# Interface mutations in a minibinder against a Methylophilus thioredoxin domain-containing protein

Target, a thioredoxin domain-containing protein from Methylophilus: MTLTRLPVAIESQQQFNQQVATENFVVLLFTATWCEPCQVFYPVFAAAAEQYPDIRFVTVDIDVATDLIANFQVKQVPALMVVRDRVVIDMVTGAMHADELQHHIQMWQAMDMTAINAHFEHPSAAA

Starting minibinder, 66 residues: SSFSKLFNLPKGFLPRKYIEKDGKSYVKVIVKKSVPKEDLKKLIEELGFKIVKDDEDHYILMRELN

Folding the sequences together gives this model.
Amino acid sequence: MTLTRLPVAIESQQQFNQQVATENFVVLLFTATWCEPCQVFYPVFAAAAEQYPDIRFVTVDIDVATDLIANFQVKQVPALMVVRDRVVIDMVTGAMHADELQHHIQMWQAMDMTAINAHFEHPSAAA
Amino acid sequence: SSFSKLFNLPKGFLPRKYIEKDGKSYVKVIVKKSVPKEDLKKLIEELGFKIVKDDEDHYILMRELN
């Protein structure tokens, strides 16, 4: 068991699969060592990990996890991908301030995942 | 889309669900049959999705991960 409020690094599709199988709420930060906006943003992301212990915060280095980049079609860093109950519910690009990240997290927390997963079982006929 | 508004999702966002079945991992998407043929073709030919179900109003597509 990882006793951490710090973000967890993953490097592969298999590690991503393990995270979403065991965690109901995952926020992934796509990042790179050469990315200066990523360096500026990381402390904000890490602070959120301490503030929201019920959310799993994960980092993905795009130069290491090449299969993840292809599968998620990540085109820009920093970028956030949000997974709740195995469903990718949002992707946001760009560094942001702590208050912006907090507002995003509150919106993601408020989403009705029962209704979203019901859609995957029985898609609505209305478009 | 109607789905986005109903669930307060970003406009134009296509939710994806990760599924494990028989020891394998998949990603599932659901698209309306009214989707532009170019977009459906991209999902199948470029992104490797396969149509697994053909409902009245939707295609259900899946792609194996790993």

The site centred on a target strand running from Val87 to Met91. On one side lay helices carrying Gln13, Phe16, Asn17, Asn71 and Phe72; on the other lay the Ala115–Glu121 helix and the tail following it.

All structures and binding effects described here were computed, and none was measured experimentally. Each trial was built on and compared with the template, meaning the best design up to that point.

## 1. Y18P

Tyr18, in the binder's first strand, rested against target Phe16, Phe72 and Val88 and shared a backbone hydrogen bond with Arg86. Y18P was predicted to be highly detrimental to binding, and the template stood. The variant could not be placed reliably on the target. Proline lacks both an aromatic ring and a backbone NH, so packing and strand pairing probably suffered together.

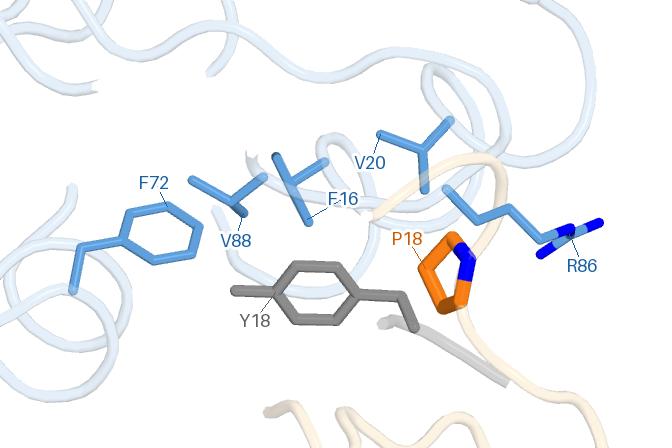
Y18P overlaid on the template's pose, with the old side chain gray, the new one orange, and target Phe16, Phe72, Arg86 and Val88 blue. In every panel, a dashed line is a polar contact in that particular model; only those that persist from model to model count as bonds in the text.

## 2. R16P and I30F

Binder Arg16, in the first strand, paired with the backbone of target Val88, while Ile30, in the second, touched target Phe120 and Pro123. With both mutations applied, predicted binding was reduced, and neither was kept. No dependable complex emerged. Proline may have disrupted strand pairing, although the larger residue at position 30 could have contributed.

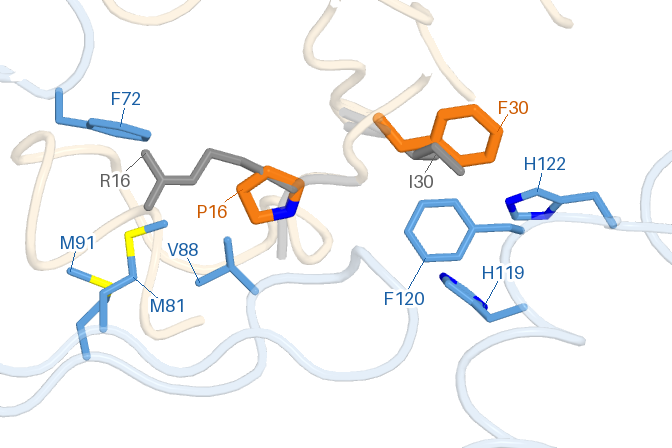
R16P and I30F with target Phe72, Val88, His119 and Phe120.

## 3. Y18R and I30V

Binder Tyr18 met target Phe16, Phe72 and Val88, and Ile30 met target Phe120 and Pro123. The double mutant showed greatly diminished binding in the prediction and was dropped. Its placement was uncertain. A charged arginine plausibly suited the hydrophobic patch poorly, but its effect was not separated from that of I30V.

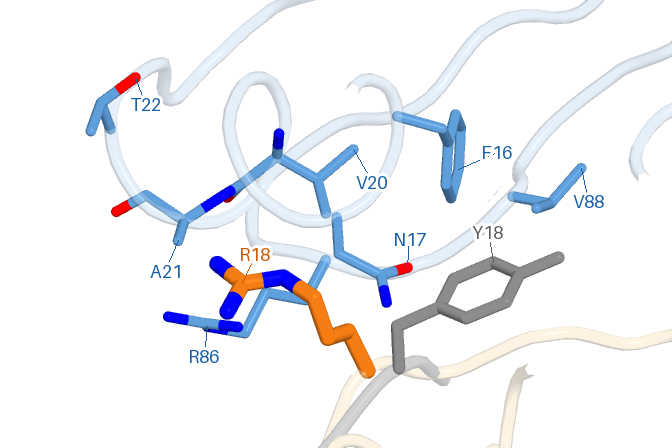
Y18R overlaid on the template's pose, with target Phe16, Arg86 and Val88.

## 4. K17I and L65V

Lys17, in the binder's first strand, lay along target Arg86, Val87 and Phe120 and hydrogen-bonded to Asn117. Leu65, near the binder's C-terminus, touched target Gln13. According to the prediction, the variant bound far worse than the template, which was retained. No reliable pose was obtained. Isoleucine lacks lysine's reach and polar tip, a possible cause alongside the shortening at position 65.

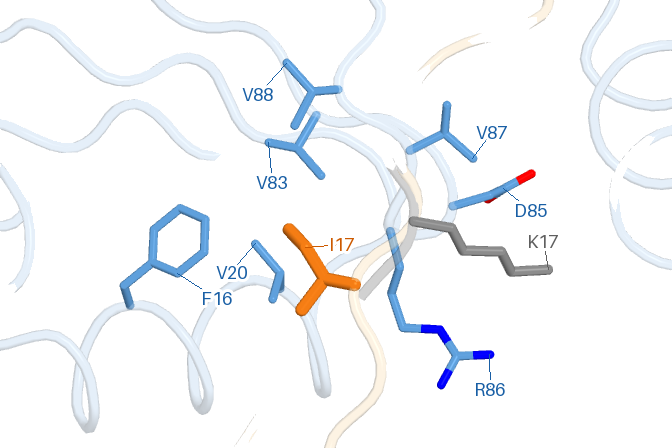
K17I with target Arg86, Val87 and Val88.

## 5. N8V and D57N

Both positions lay in binder loops: Asn8 grazed target Met107, and Asp57 had no lasting contact. The pair was predicted to be roughly neutral for binding and was not adopted. In a shifted pose, Val8 had no steady partner, Asn57 brushed target Ser124, and binder His58 hydrogen-bonded to that serine. Neither mutated position appeared to contribute much in this template.

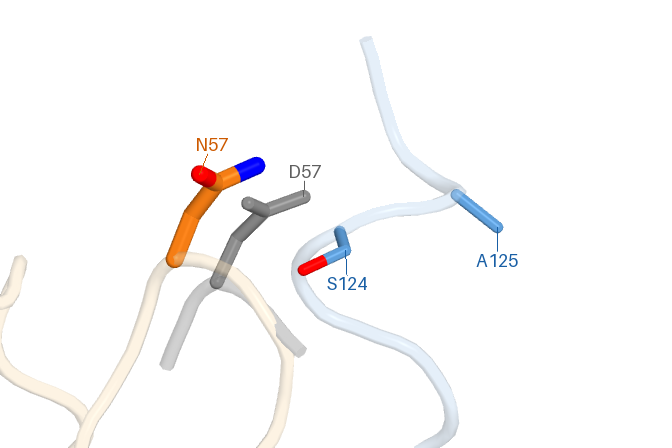
D57N with target Ser124 and Ala125.

## 6. P10H

Pro10, in a binder loop, lightly touched target Ile89 and Asp90. With P10H applied, predicted binding was about maintained, leaving the template unchanged. His10 hydrogen-bonded to the backbone of target Met91, and binder Lys53 and Asp55 reached the target's Glu121–Ser124 stretch. The new polar contacts may only have repaid the cost of displacing water.

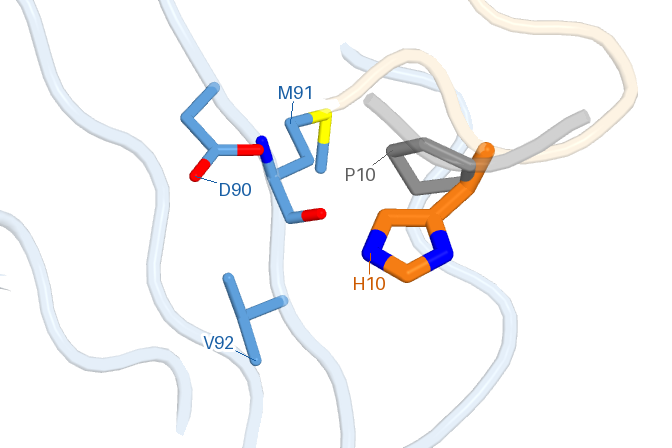
P10H with target Asp90, Met91 and Val92, the template overlaid on the new pose.

## 7. F3E and F49Y

Phe3, in the binder's first helix, leaned on target His119, whereas binder loop residue Phe49 made no steady contact. The mutant showed enhanced predicted binding and became the template. Glu3 only skimmed the histidine, and Tyr49 stayed off the interface. Binder Arg63 gained a hydrogen bond to the backbone of target Asn71, while Lys17 lost its bond to target Asn117. These contacts did not clearly explain the gain, and neither mutation was tested alone.

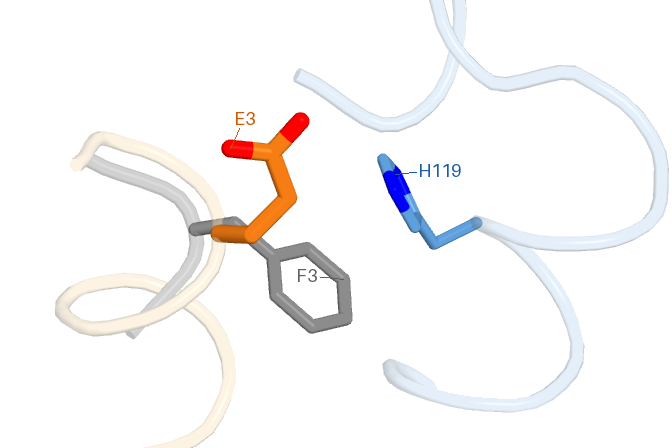
F3E with target His119.

## 8. K17M and N66H

Binder Lys17 now formed a salt bridge with target Glu121 besides touching Arg86, Val87 and Phe120. The binder's terminal Asn66 grazed target Gln13, Asp67 and Asn71. The variant was predicted to bind worse than the template and was discarded. Met17 kept the packing without the salt bridge, and His66 brushed only target Asp67. Losing the positive charge may have mattered, though contacts also disappeared elsewhere.

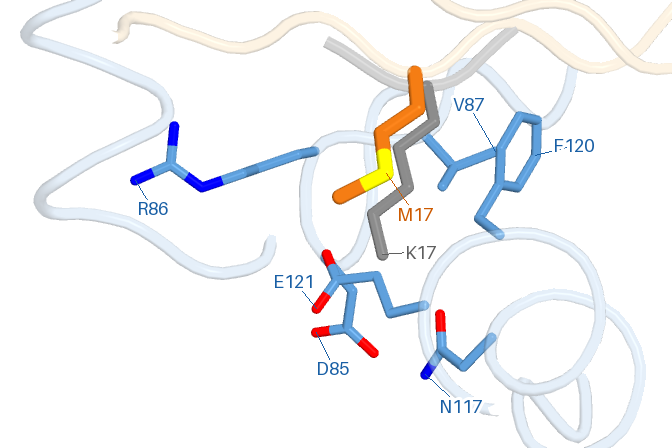
K17M with target Arg86, Val87, Phe120 and Glu121.

## 9. L6V and K28F

Leu6, in the binder's first helix, lightly contacted target His119 and Ala126. Lys28, in its second strand, lay against target Phe120 and hydrogen-bonded to that residue's backbone. The pair was computed to be detrimental to binding and was not kept. The pose moved: Val6 reached target Ile116, while binder Phe7 left target Ala115 and Ile116. Phe28 still touched the phenylalanine but could not donate the hydrogen bond. Either loss could have contributed.

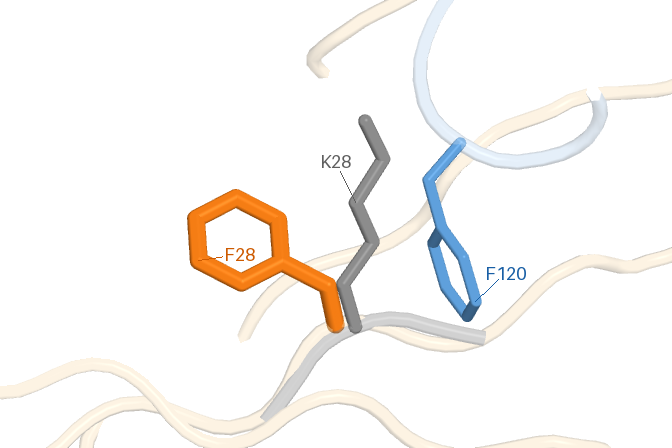
K28F with target Phe120.

## 10. E20K

Glu20, in the binder's first strand, made only glancing contact with target Asn17 and Arg86. With E20K applied, expected binding fell sharply, and the template stood. The variant had no well-defined position on the target. Reversing the charge near the arginine may have turned attraction into repulsion, which requires no tight packing.

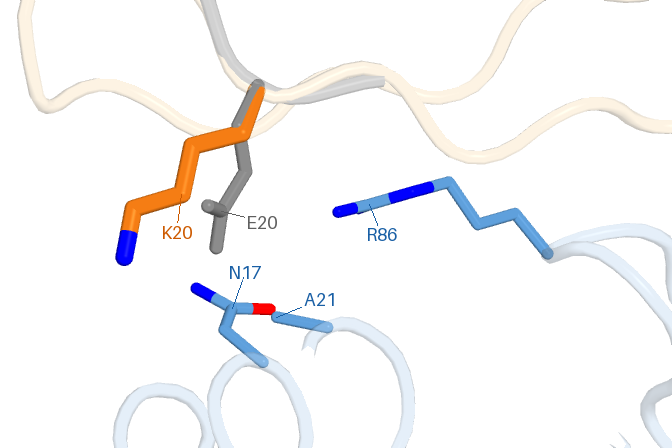
E20K overlaid on the template's pose, with target Asn17, Ala21 and Arg86.

## 11. I30N

Binder Ile30 sat against target His119, Phe120 and Pro123. The I30N mutant showed enhanced modelled binding and was carried forward. Asn30 hydrogen-bonded to the backbone of target His119, and the pose shifted. Binder Phe7 gained target Val87 and Phe120, and binder Asn8 paired with the backbone of target Ile89, although binder Leu9 lost packing. The benefit may have come from this repositioning as much as from the new side chain's bond.

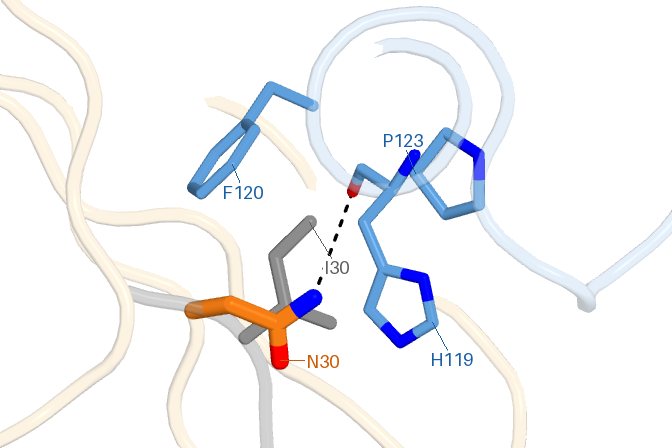
I30N with target His119, Phe120 and Pro123.

## 12. L65S

Binder Leu65 rested on target Gln13 and Asn17. According to the prediction, the L65S variant bound better than the template, which it replaced. Ser65 hydrogen-bonded to both residues and also engaged the asparagine through its backbone, while the backbone of binder Asn66 bonded to target Asn71. A small hydroxyl side chain probably matched these polar amides better than leucine did.

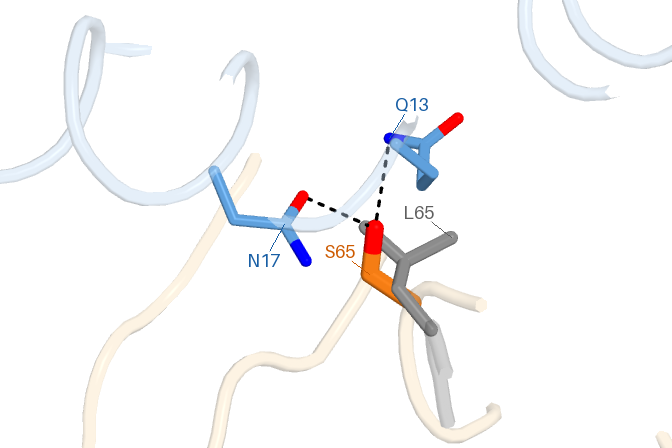
L65S with target Gln13 and Asn17.

## 13. N8E and I60T

Binder Asn8 now made backbone hydrogen bonds with target Ile89 and Met91 and also bonded to Asp90. Ile60, in the binder's fourth strand, touched target Phe120. The pair was predicted to be strongly detrimental to binding and was rejected. No trustworthy pose resulted. Glutamate was possibly repelled by the target aspartate, and threonine offered less hydrophobic surface.

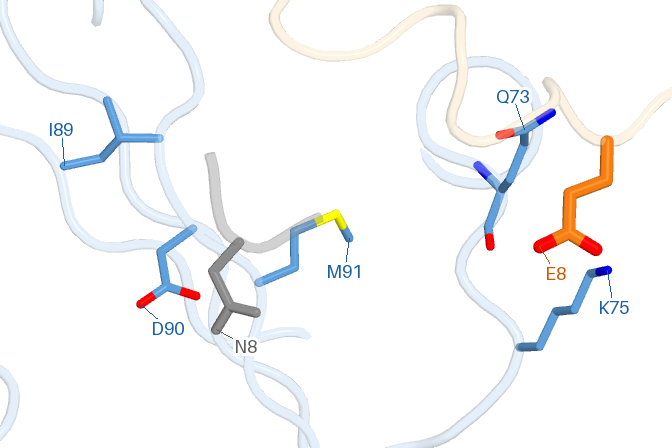
N8E overlaid on the template's pose, with target Ile89, Asp90 and Met91.

## 14. R16V

Binder Arg16 paired with and packed against target Val88, and hydrogen-bonded to the backbone of target Asn71. With R16V applied, computed binding was greatly reduced, so arginine stayed. Val16 kept the strand contacts but lost the bond to the asparagine, and binder Asn8 and Phe13 parted from target Met91 and Phe72, respectively. Backbone pairing alone seemed insufficient; the long polar side chain probably helped anchor the pose.

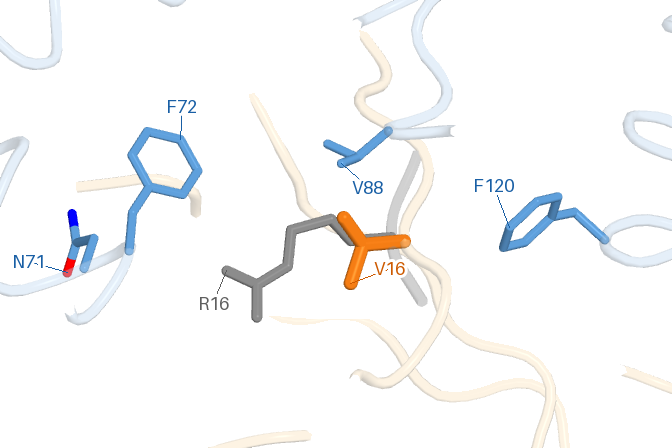
R16V with target Asn71, Phe72 and Val88.

## 15. N30I and D54E

Binder Asn30 touched and hydrogen-bonded to target His119, while Asp54, in the binder's third strand, had no stable contact. The mutant's predicted binding was enhanced, and it became the template. Ile30 again covered target His119, Phe120 and Pro123, and Glu54 stayed off the interface. Binder Glu3 and Asp55 gained hydrogen bonds to target His119 and Ser124, respectively. Because this undid the favorable I30N, the preference at position 30 may have changed after L65S, or D54E may have helped indirectly.

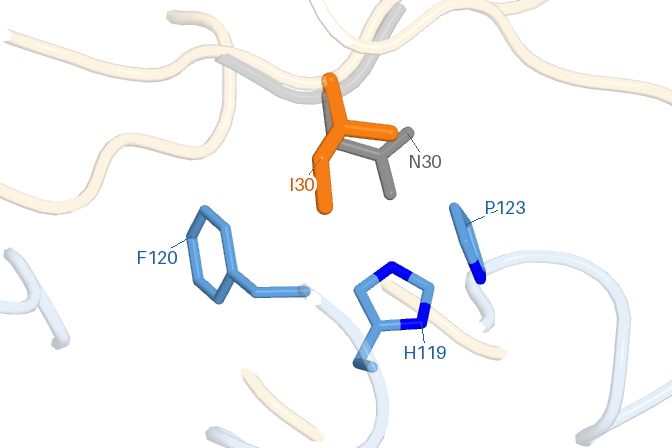
N30I with target His119, Phe120 and Pro123.

## 16. N8E and E56K

Binder Asn8 paired with target Ile89 and Met91 and lay against Asp90, while binder loop residue Glu56 grazed target Ser124. The variant was predicted to bind far worse than the template and was dropped. Neither new residue held a target contact, and binder Glu3, Leu6 and Phe7 lost interactions. As in trial 13, repulsion from the aspartate was plausible, although N8E was never isolated.

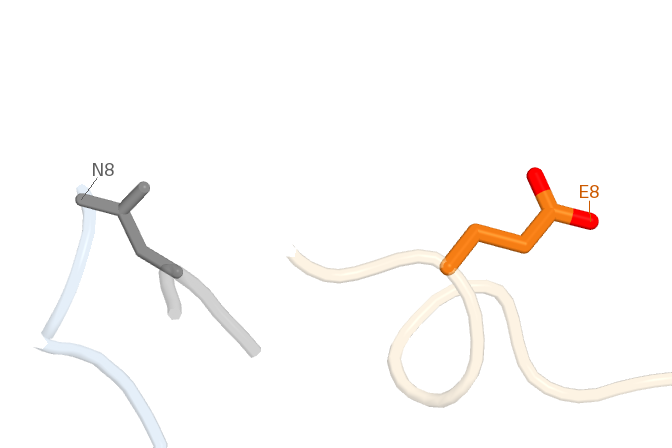
N8E, with the template overlaid on the new pose.

## 17. K17F

Binder Lys17 stretched across target Arg86, Val87 and Phe120 and hydrogen-bonded to Asn117. K17F was predicted to be very detrimental to binding, and lysine was retained. The variant could not be positioned with confidence. Together with the isoleucine and methionine variants, this suggested that the site needed a flexible chain with a charged tip.

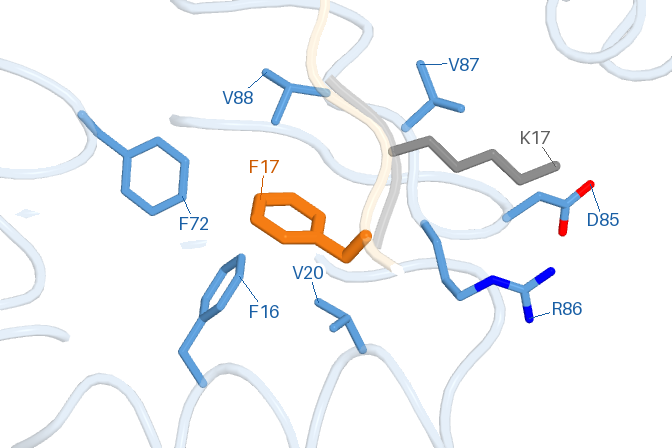
K17F with target Arg86, Val87 and Val88.

## 18. I30M and S65T

Binder Ile30 contacted target His119, Phe120 and Pro123, and Ser65 hydrogen-bonded to target Gln13 and Asn17. With both mutations applied, modelled binding was much reduced, and neither was kept. Met30 retained the same partners, but Thr65 lost the glutamine hydrogen bond and its backbone bond to the asparagine. Binder Asp55 and His58 lost packing against the target's tail. Threonine's extra methyl may have disturbed the polar contacts, though methionine could share responsibility.

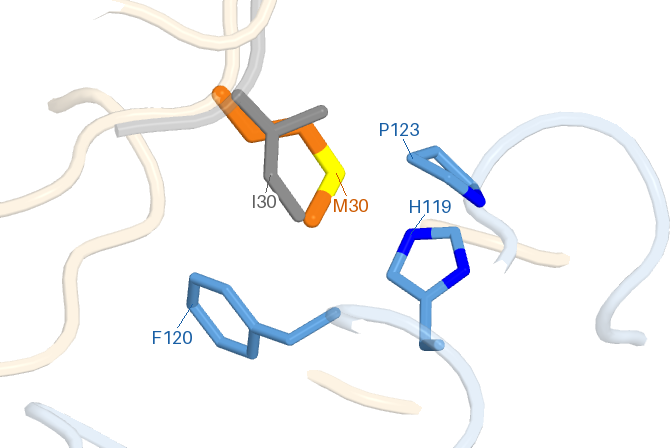
I30M with target His119, Phe120 and Pro123.

## 19. P10W and S25H

Binder Pro10 lay against target Met91, and Ser25, in the binder's second strand, touched target Asn17. The mutant showed severely diminished predicted binding and was set aside. His25 kept its neighbour, but Trp10 had no steady contact, and binder Glu3 and Phe7 lost target His119 and Val87, respectively. Added bulk at either position may have displaced the binder, although an earlier template had tolerated histidine at position 10.

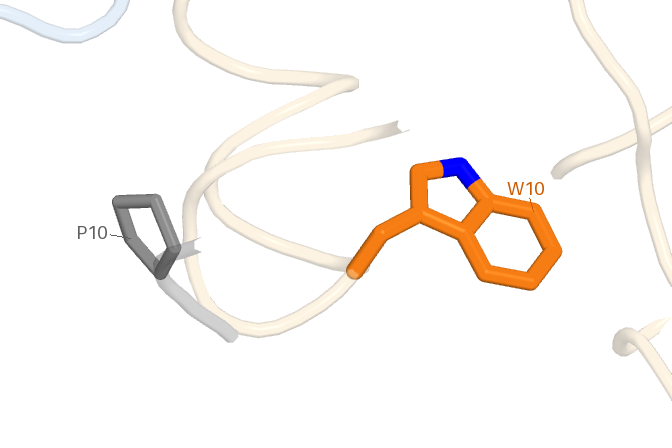
P10W, with the template overlaid on the new pose.

## The final design and the target's preferences

The best design came from trial 15. It carried F3E, F49Y, D54E and L65S, with isoleucine restored at position 30, and was predicted to bind far better than the start.

Final sequence: SSESKLFNLPKGFLPRKYIEKDGKSYVKVIVKKSVPKEDLKKLIEELGYKIVKEDEDHYILMRESN

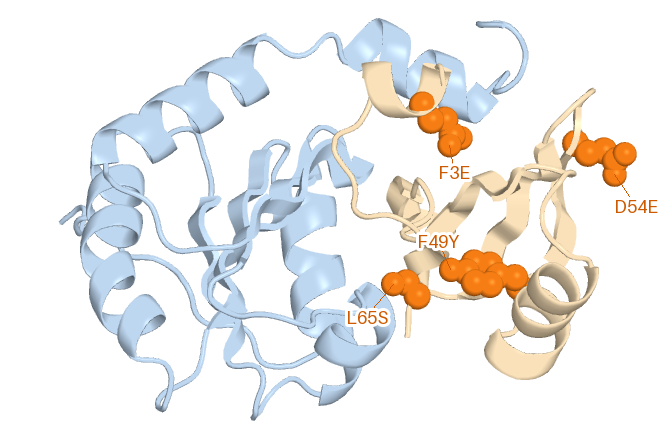
The final complex, with the target pale blue, the binder pale orange, and side chains differing from the start as orange spheres.

The predictions favored backbone pairing with the target's Arg86–Met91 segment through binder positions 8, 16 and 18. Side chains mattered too: a neutral asparagine at 8, a long arginine at 16, lysine at 17, and an aromatic ring at 18 facing target Phe16 and Phe72. Binder Leu6, Phe7, Phe13 and Ile30 supplied hydrophobic packing, although position 30 also accommodated asparagine. At the margins, the favored residues were polar: serine at 65 for target Gln13 and Asn17, glutamate at 20 and, less certainly, glutamate at 3.

The predictions argued against proline in the pairing strand, hydrophobic replacements at 16 or 17, and a positive charge at 20. On the weaker evidence of paired mutations, they also disfavored an acid at 8, arginine at 18 and threonine at 65.